# Reshaping a nanobody against a phosphopantetheine-binding protein

The surface covered by the nanobody was a largely helical face of a phosphopantetheine-binding protein from Actinomycetes, with exposed hydrophobic side chains bordered by charged ones.

Target sequence: MNAPPSTSEDRQLTVDALRRAVPGLVPEDLDDLADADPLRERLELDSLDFLAFAETLAATARVRIDETDYPDLATLGSCVAFLHRRRASTP

Starting nanobody: QVQLQESGGGLVQAGGSLRLSCAASGTIFSIFSFGWYRQAPGKEREFVAAITSPGRTRYADSVKGRFTISRDNAKNTVYLQMNSLKPEDTAVYYCAVFGDIGPTGLMFFYWGQGTQVTVSS

Co-folded model of the target and the binder:
């Protein structure tokens, strides 16, 4: 029994940030959203929706997100990987 | 290519107002989104406000109700009206332009040089 919970937490944080930042754009059943699907195209987020998501994710996951990180937030999978790296090193 | 030049910073008393301007040069001002960010001494740069081409806006919680972003496409200029200023608003303010590089998302970001805002108590 070993540690998938941090990856599961990172995915939940990502989904929660999407739902909080862009309510009404995130489908109720996210099973249709593959980890590799581009979030902006799949959910039809404009640039302000994406900024809201990034700001909300930074606040709720308690991580720093700069504009140089935005390419790492393109999919659910990359968001999970990003959070895993940043939450492991955040005080 | 877009070049950004901020102006309008300065020293102001708490409770006062300032209007920052960001003059953009380039061929396609009207299709880009613009934002204001700020960085106080010893702190990381933080988001302040942004505006899209159609005029949709978003603000950081700390400035909502006090700051207003606007754009004037005829003058290729973005503004930040800052009212009810507080000492914690003291920072270098940066204009930024951003937009989609293609169908895959928000990919480019260019920064201005910054303008200092100092709010004395």
């Amino acid at each position: 029994m070993n540690a998938p919970p941090s990856t599961s937490e990172d995915r939940q944080l990502t989904v929660d940030a999407l739902r909080r930042a862009v309510p009404g754009l995130v489908p109720e059943d996210l099973d249709d959203l593959a980890d590799a699907d581009p979030l902006r195209e799949r959910l039809e987020l404009d640039s302000l929706d994406f900024l809201a998501f990034a700001e909300t994710l930074a606040a709720t996951a308690r991580v720093r997100i700069d504009e140089t990180d935005y390419p790492d937030l393109a999919t659910l999978g990359s968001c999970v990987a990003f959070l895993h790296r940043r939450r492991a090193s955040t005080p | 290519q877009v070049q950004l030049q901020e102006s309008g910073g300065g020293l102001v008393q708490a409770g006062g107002s300032l209007r920052l301007s960001c003059a953009a040069s380039g061929t396609i001002f009207s299709i880009f989104s613009f934002g204001w960010y700020r960085q106080a001494p010893g702190k990381e740069r933080e988001f302040v406000a942004a505006i899209t081409s159609p005029g949709r806006t978003r603000y950081a919680d700390s400035v909502k109700g006090r700051f207003t972003i606007s754009r004037d496409n005829a003058k290729n200029t973005v503004y930040l009206q800052m009212n009810s200023l507080k000492p914690e608003d003291t920072a270098v303010y940066y204009c930024a332009v951003f937009g989609d590089i293609g169908p895959t998302g928000l990919m480019f970001f260019y920064w201005g040089q910054g303008t200092q805002v100092t709010v004395s108590s």

Numbering runs sequentially along each chain, without an antibody scheme. However plausible they look, all structures and binding effects here were computed, not measured.

Initially, the nanobody's CDR3 loop placed F98 against target S47, L48 and L51, and D100 opposite target R40. In CDR2, R56 formed salt bridges with target D46 and D49, while framework E44 and W111 reached target R64 and E67, respectively. Each mutant was compared with the incumbent, the best design up to that point.

## A50Y/T104Y

A50Y/T104Y ranked far worse than the starting design, and no reliable pose emerged. A50 in CDR2 had only grazed target L48, and T104 in CDR3 had no steady partner. A bulky tyrosine may have crowded the interface, though either replacement could have been responsible.

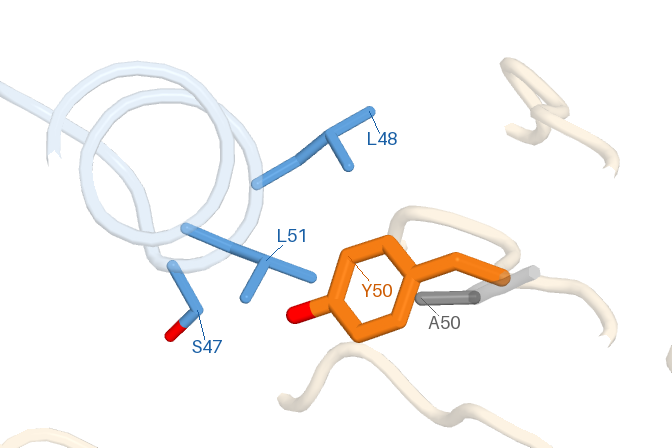
A50Y near target S47, L48 and L51, with the old side chain gray, the new one orange and target residues blue. In every panel, a dashed line is a polar contact in that particular model; some don't hold up in repeat predictions, and the text doesn't count them.

## G105R/M107L

G105R/M107L left the ranking essentially unchanged. In CDR3, L107 settled against target S47, F50 and Y70, whereas methionine had only brushed target P71. R105, however, brought its positive charge close to target R40, perhaps offsetting that packing. The starting design stayed.

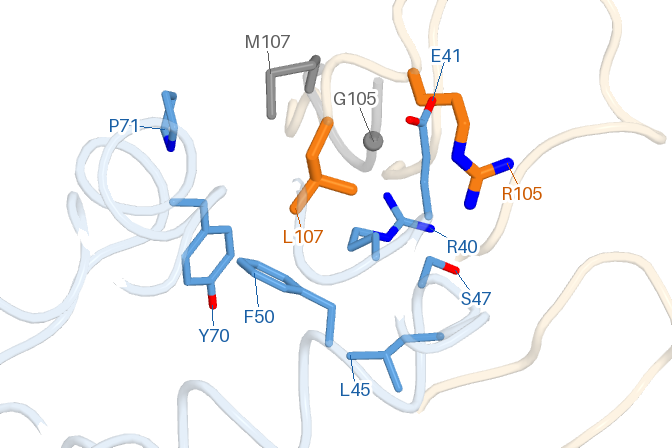
G105R/M107L with target R40, S47, F50, Y70 and P71.

## F32N/T52N

F32N/T52N was predicted to strengthen binding and became the incumbent. In CDR2, N52 kept threonine's packing on target L48 and added a hydrogen bond to target D46, a natural partner for an amide donor. Nanobody M107 also gained packing on target R40. Position 32 in CDR1 had no steady contact either way, so N52 was the likelier contributor.

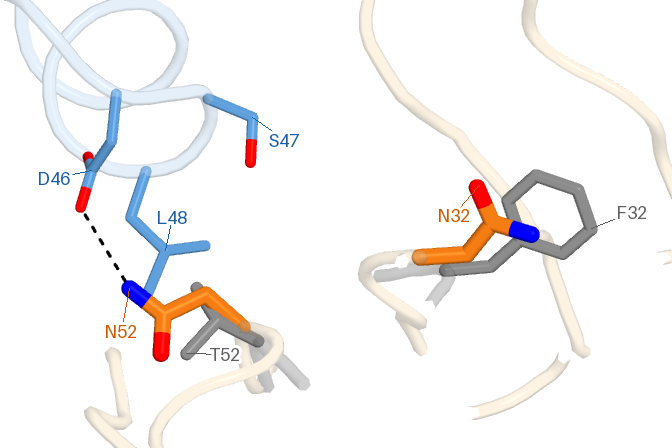
F32N/T52N with target D46, S47 and L48.

## N52H/P103R

N52H/P103R was computed to be strongly unfavorable, and its placement was uncertain. Histidine may have fitted poorly where asparagine met target D46 and L48. Alternatively, removing the rigid proline, which lay lightly against target E41, may have reshaped CDR3.

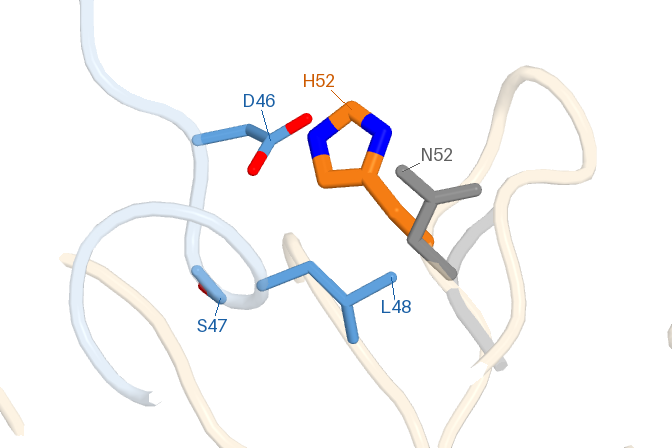
N52H beside target D46, S47 and L48.

## R58Y/D100E/G105R

R58Y/D100E/G105R ranked far better, and all three replacements were carried forward. In CDR2, R58 had packed on target A52; tyrosine added packing on target L51 and a hydrogen bond to target T56, using both ring and hydroxyl. The longer E100 kept the salt bridge to target R40 and also packed against it.

R105 hydrogen-bonded to the backbone of target R40 and L45, and the nearby glutamate may have eased its repulsion with R40. Elsewhere, nanobody R45 gained a salt bridge to target E67, and nanobody F109 gained packing on target L51 and Y70. No single replacement could be given the credit.

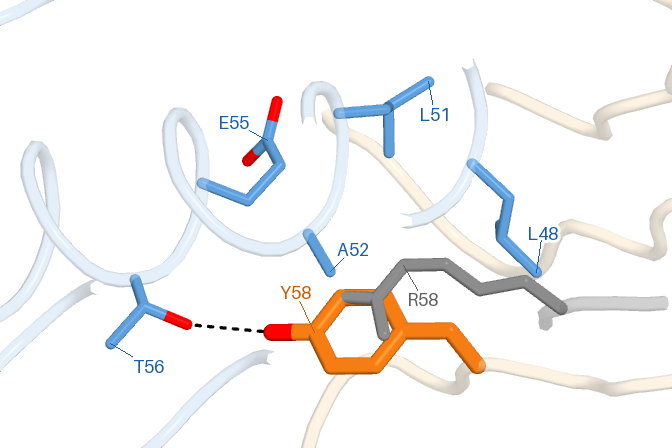
R58Y with target L48, L51, A52, E55 and T56.

## S53K/M107L

S53K/M107L was predicted to weaken binding greatly and gave no dependable pose. S53 in CDR2 had no steady partner, but M107 now lay against target R40, S47, F50 and Y70. Branched leucine, tolerated earlier, may have suited this arrangement less than flexible methionine, although lysine could also have interfered.

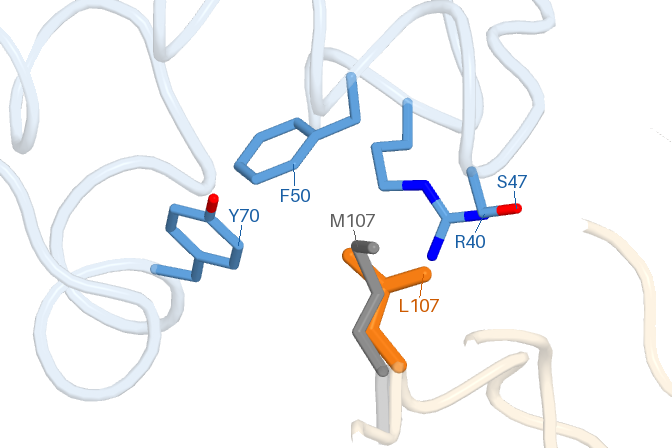
M107L among target R40, S47, F50 and Y70.

## F98K/E100S

F98K/E100S ranked much worse, with no trustworthy model of the complex. Lysine put a charge where phenylalanine had covered target S47, L48 and L51, and serine could not form the salt bridge to target R40. Either change could have been costly.

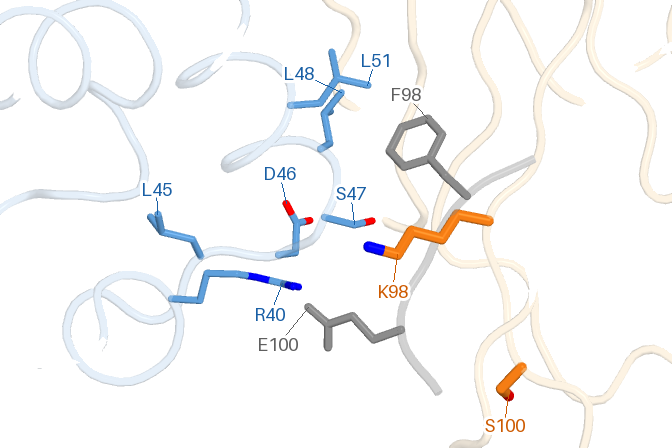
F98K/E100S, laid onto the earlier design's pose, with target R40, S47, L48 and L51.

## Y58G/G99A

Y58G/G99A was computed to be highly unfavorable, leaving the pose unresolved. Glycine removed the side chain that met target L51, A52 and T56. G99 had merely skimmed target S47, but even an added methyl group might have restricted the CDR3 backbone.

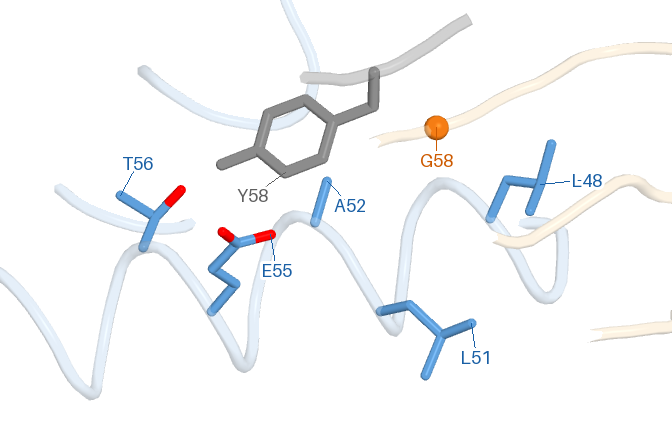
Y58G opposite target L51, A52 and T56.

## S53K/L106F/M107L

S53K/L106F/M107L ranked far below the incumbent and could not be placed reliably. L106 had initially packed on target F50 and Y70 but by now had no steady contact. Adding phenylalanine there did not rescue the S53K/M107L pair.

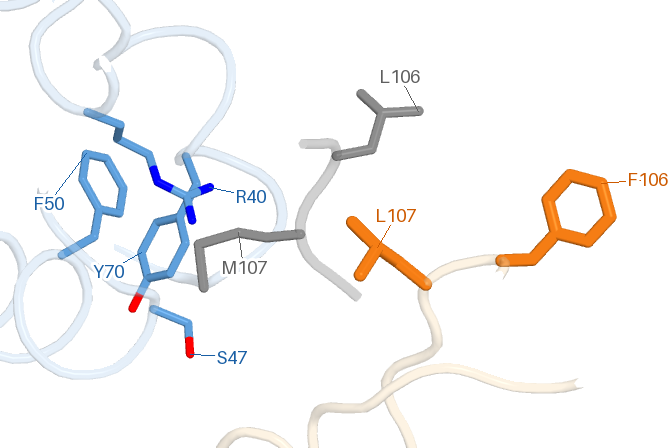
L106F/M107L, laid onto the earlier design's pose, near target R40, S47, F50 and Y70.

## F98G/R105E

For F98G/R105E, predicted binding weakened sharply and no convincing pose was found. Glutamate might seem a better neighbor for target R40, but its side chain could not donate arginine's hydrogen bonds to the target backbone. Glycine simultaneously removed the ring covering target L48 and L51, so the charge reversal could not be judged alone.

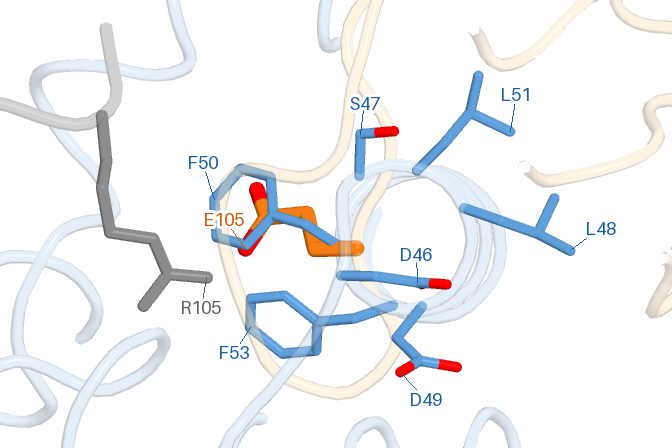
R105E, laid onto the earlier design's pose, with target D46, S47, L48 and F50.

## Y58N/E100D

Y58N/E100D was computed to be roughly neutral and was not retained. N58 only grazed target L48 and A52, while D100 kept the salt bridge to target R40 without the packing. Nanobody S33 lost its hydrogen bond to target S47, and M107 its packing on target R40. These losses did not explain the unchanged ranking, which showed that tyrosine was not indispensable.

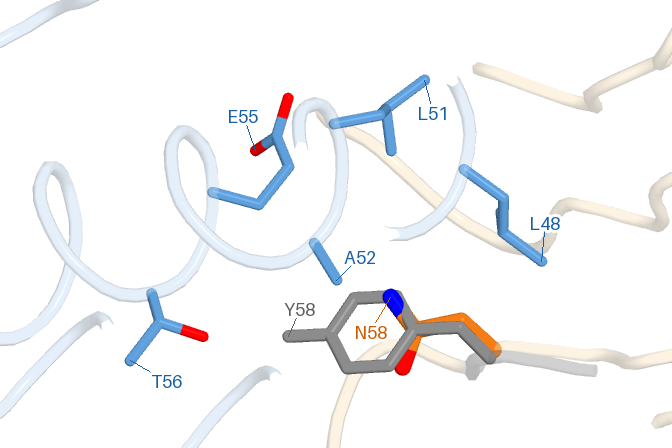
Y58N facing target L48, L51, A52 and T56.

## Y58R/M107L

Y58R/M107L ranked far worse. Arginine packed on target L48 and A52 but lost target L51 and T56, while leucine kept target S47, F50 and Y70 but lost R40. Since the preceding mutant tolerated similar losses, contacts alone did not explain the drop.

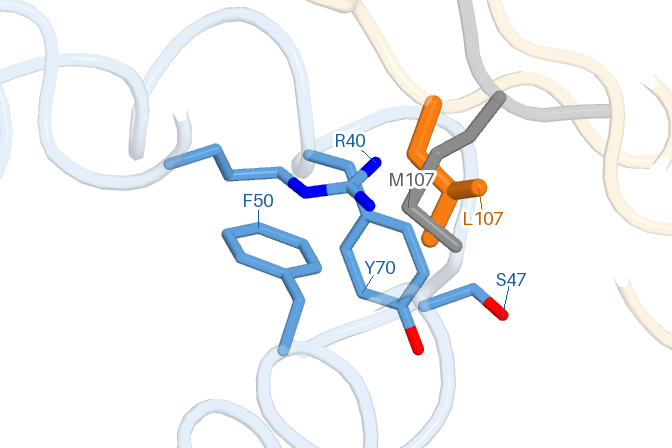
M107L against target R40, S47, F50 and Y70.

## Y58N/F109L

Y58N/F109L was predicted to weaken binding severely, and its pose was indeterminate. In CDR3, F109 had spanned target L51, E67 and Y70. Because Y58N had been tolerated alongside E100D, suspicion fell on leucine, which offers less surface than an aromatic ring.

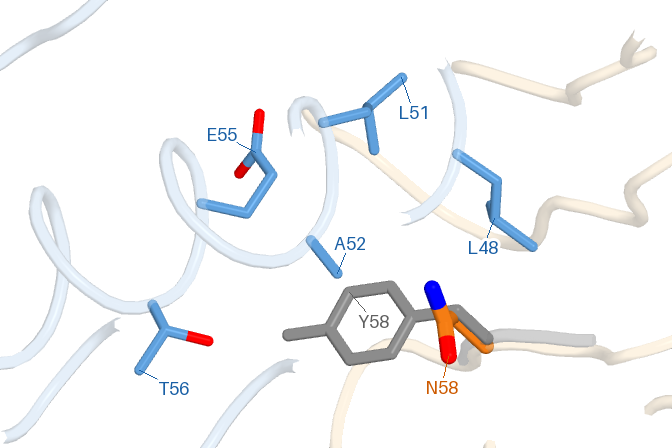
Y58N, laid onto the earlier design's pose, near target L51, A52 and T56.

## G99Y/F109I

G99Y/F109I was computed to be very unfavorable. Isoleucine kept target E67 but lost L51 and Y70, and Y99 found no steady partner. Nanobody F98 lost target S47 and L48, nanobody R45 lost its salt bridge to target E67, and nanobody E44 approached the like-charged target D66. The spread of changes suggested that the interface had shifted.

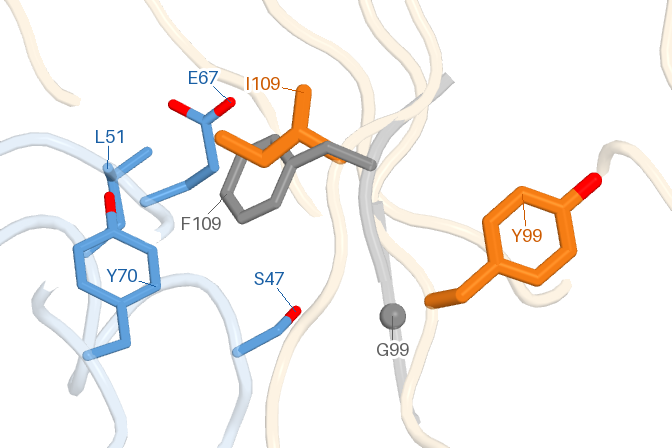
G99Y/F109I with target S47, L51, E67 and Y70.

## S53K/I101D/M107L

S53K/I101D/M107L ranked much worse. Positions 53 and 101 had no steady target contact before or after, and L107 retained target R40, F50 and Y70, losing S47. That modest change hardly explained the result, though it echoed the other S53K/M107L mutants.

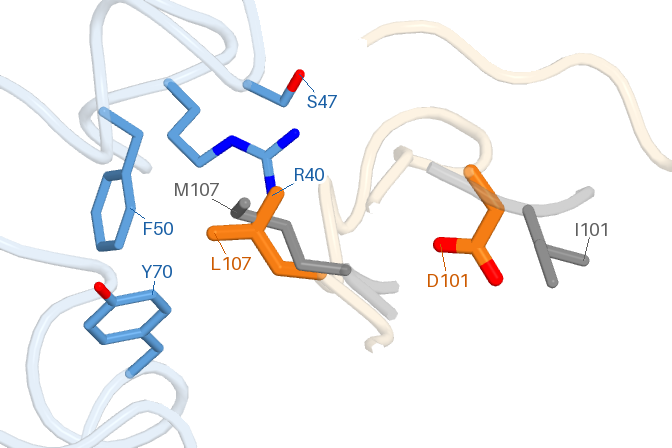
I101D/M107L with target R40, S47, F50 and Y70.

## T104D/L106F

T104D/L106F ranked better and became the incumbent. Neither CDR3 position touched the target steadily before or after, so contacts offered no explanation. An effect on loop shape or overall charge was possible.

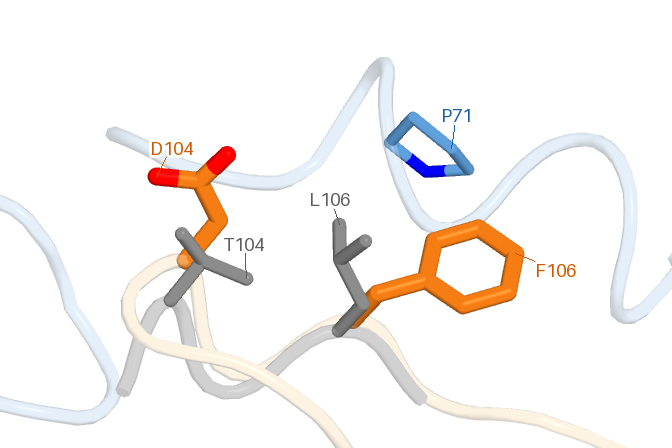
T104D/L106F with target P71.

## N52G/E100K/F106L

N52G/E100K/F106L was predicted to weaken binding substantially. Glycine lost the hydrogen bond to target D46 and only brushed target L48. Lysine gave up the salt bridge to target R40, and L106 merely grazed that residue. Nanobody R105 also lost its hydrogen bonds to the backbone of target R40 and L45, consistent with its having needed an acidic neighbor.

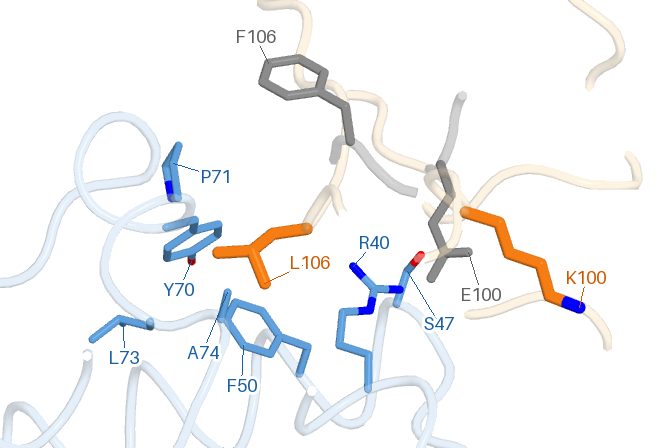
E100K/F106L with target R40, S47, F50 and Y70.

## The resulting design

The best design carried F32N/T52N/R58Y/D100E/T104D/G105R/L106F. It ranked far better than the start, with a confidently modelled interface.

Final nanobody: QVQLQESGGGLVQAGGSLRLSCAASGTIFSINSFGWYRQAPGKEREFVAAINSPGRTYYADSVKGRFTISRDNAKNTVYLQMNSLKPEDTAVYYCAVFGEIGPDRFMFFYWGQGTQVTVSS

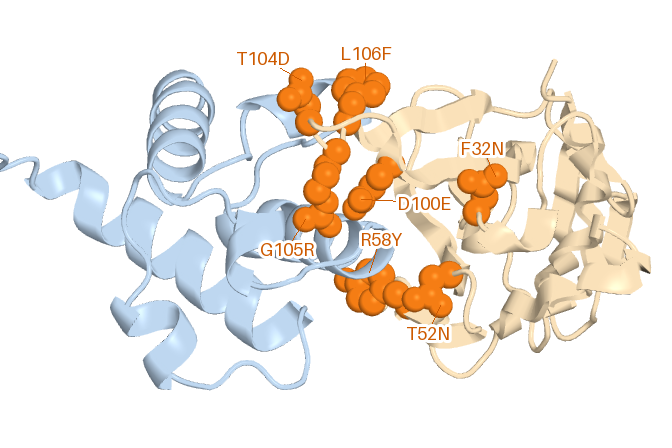
The final complex, with the target pale blue, the nanobody pale orange and side chains that differ from the start as orange spheres.

## What the predictions favor

The predictions favored hydrophobic cover over target L48, F50, L51 and Y70, supplied by aromatic rings at nanobody positions 98 and 109, methionine at 107 and framework F47. Tyrosine at nanobody position 58 added packing and a hydrogen bond to target T56, although asparagine was tolerated in one combination.

Around that center, they favored an acid at nanobody position 100 for target R40, paired with arginine at 105 to reach the target backbone. Nanobody N52 donated a hydrogen bond to target D46, and nanobody R56 complemented target D46 and D49. Framework E44 met target R64, while framework R45 and W111 met target E67, though these framework residues and R56 were never varied.

The predictions argued against losing the rings at nanobody positions 98 and 109, removing the acid at 100, enlarging G99, or combining S53K with M107L. Because replacements always came in groups, these preferences are inferences from combinations.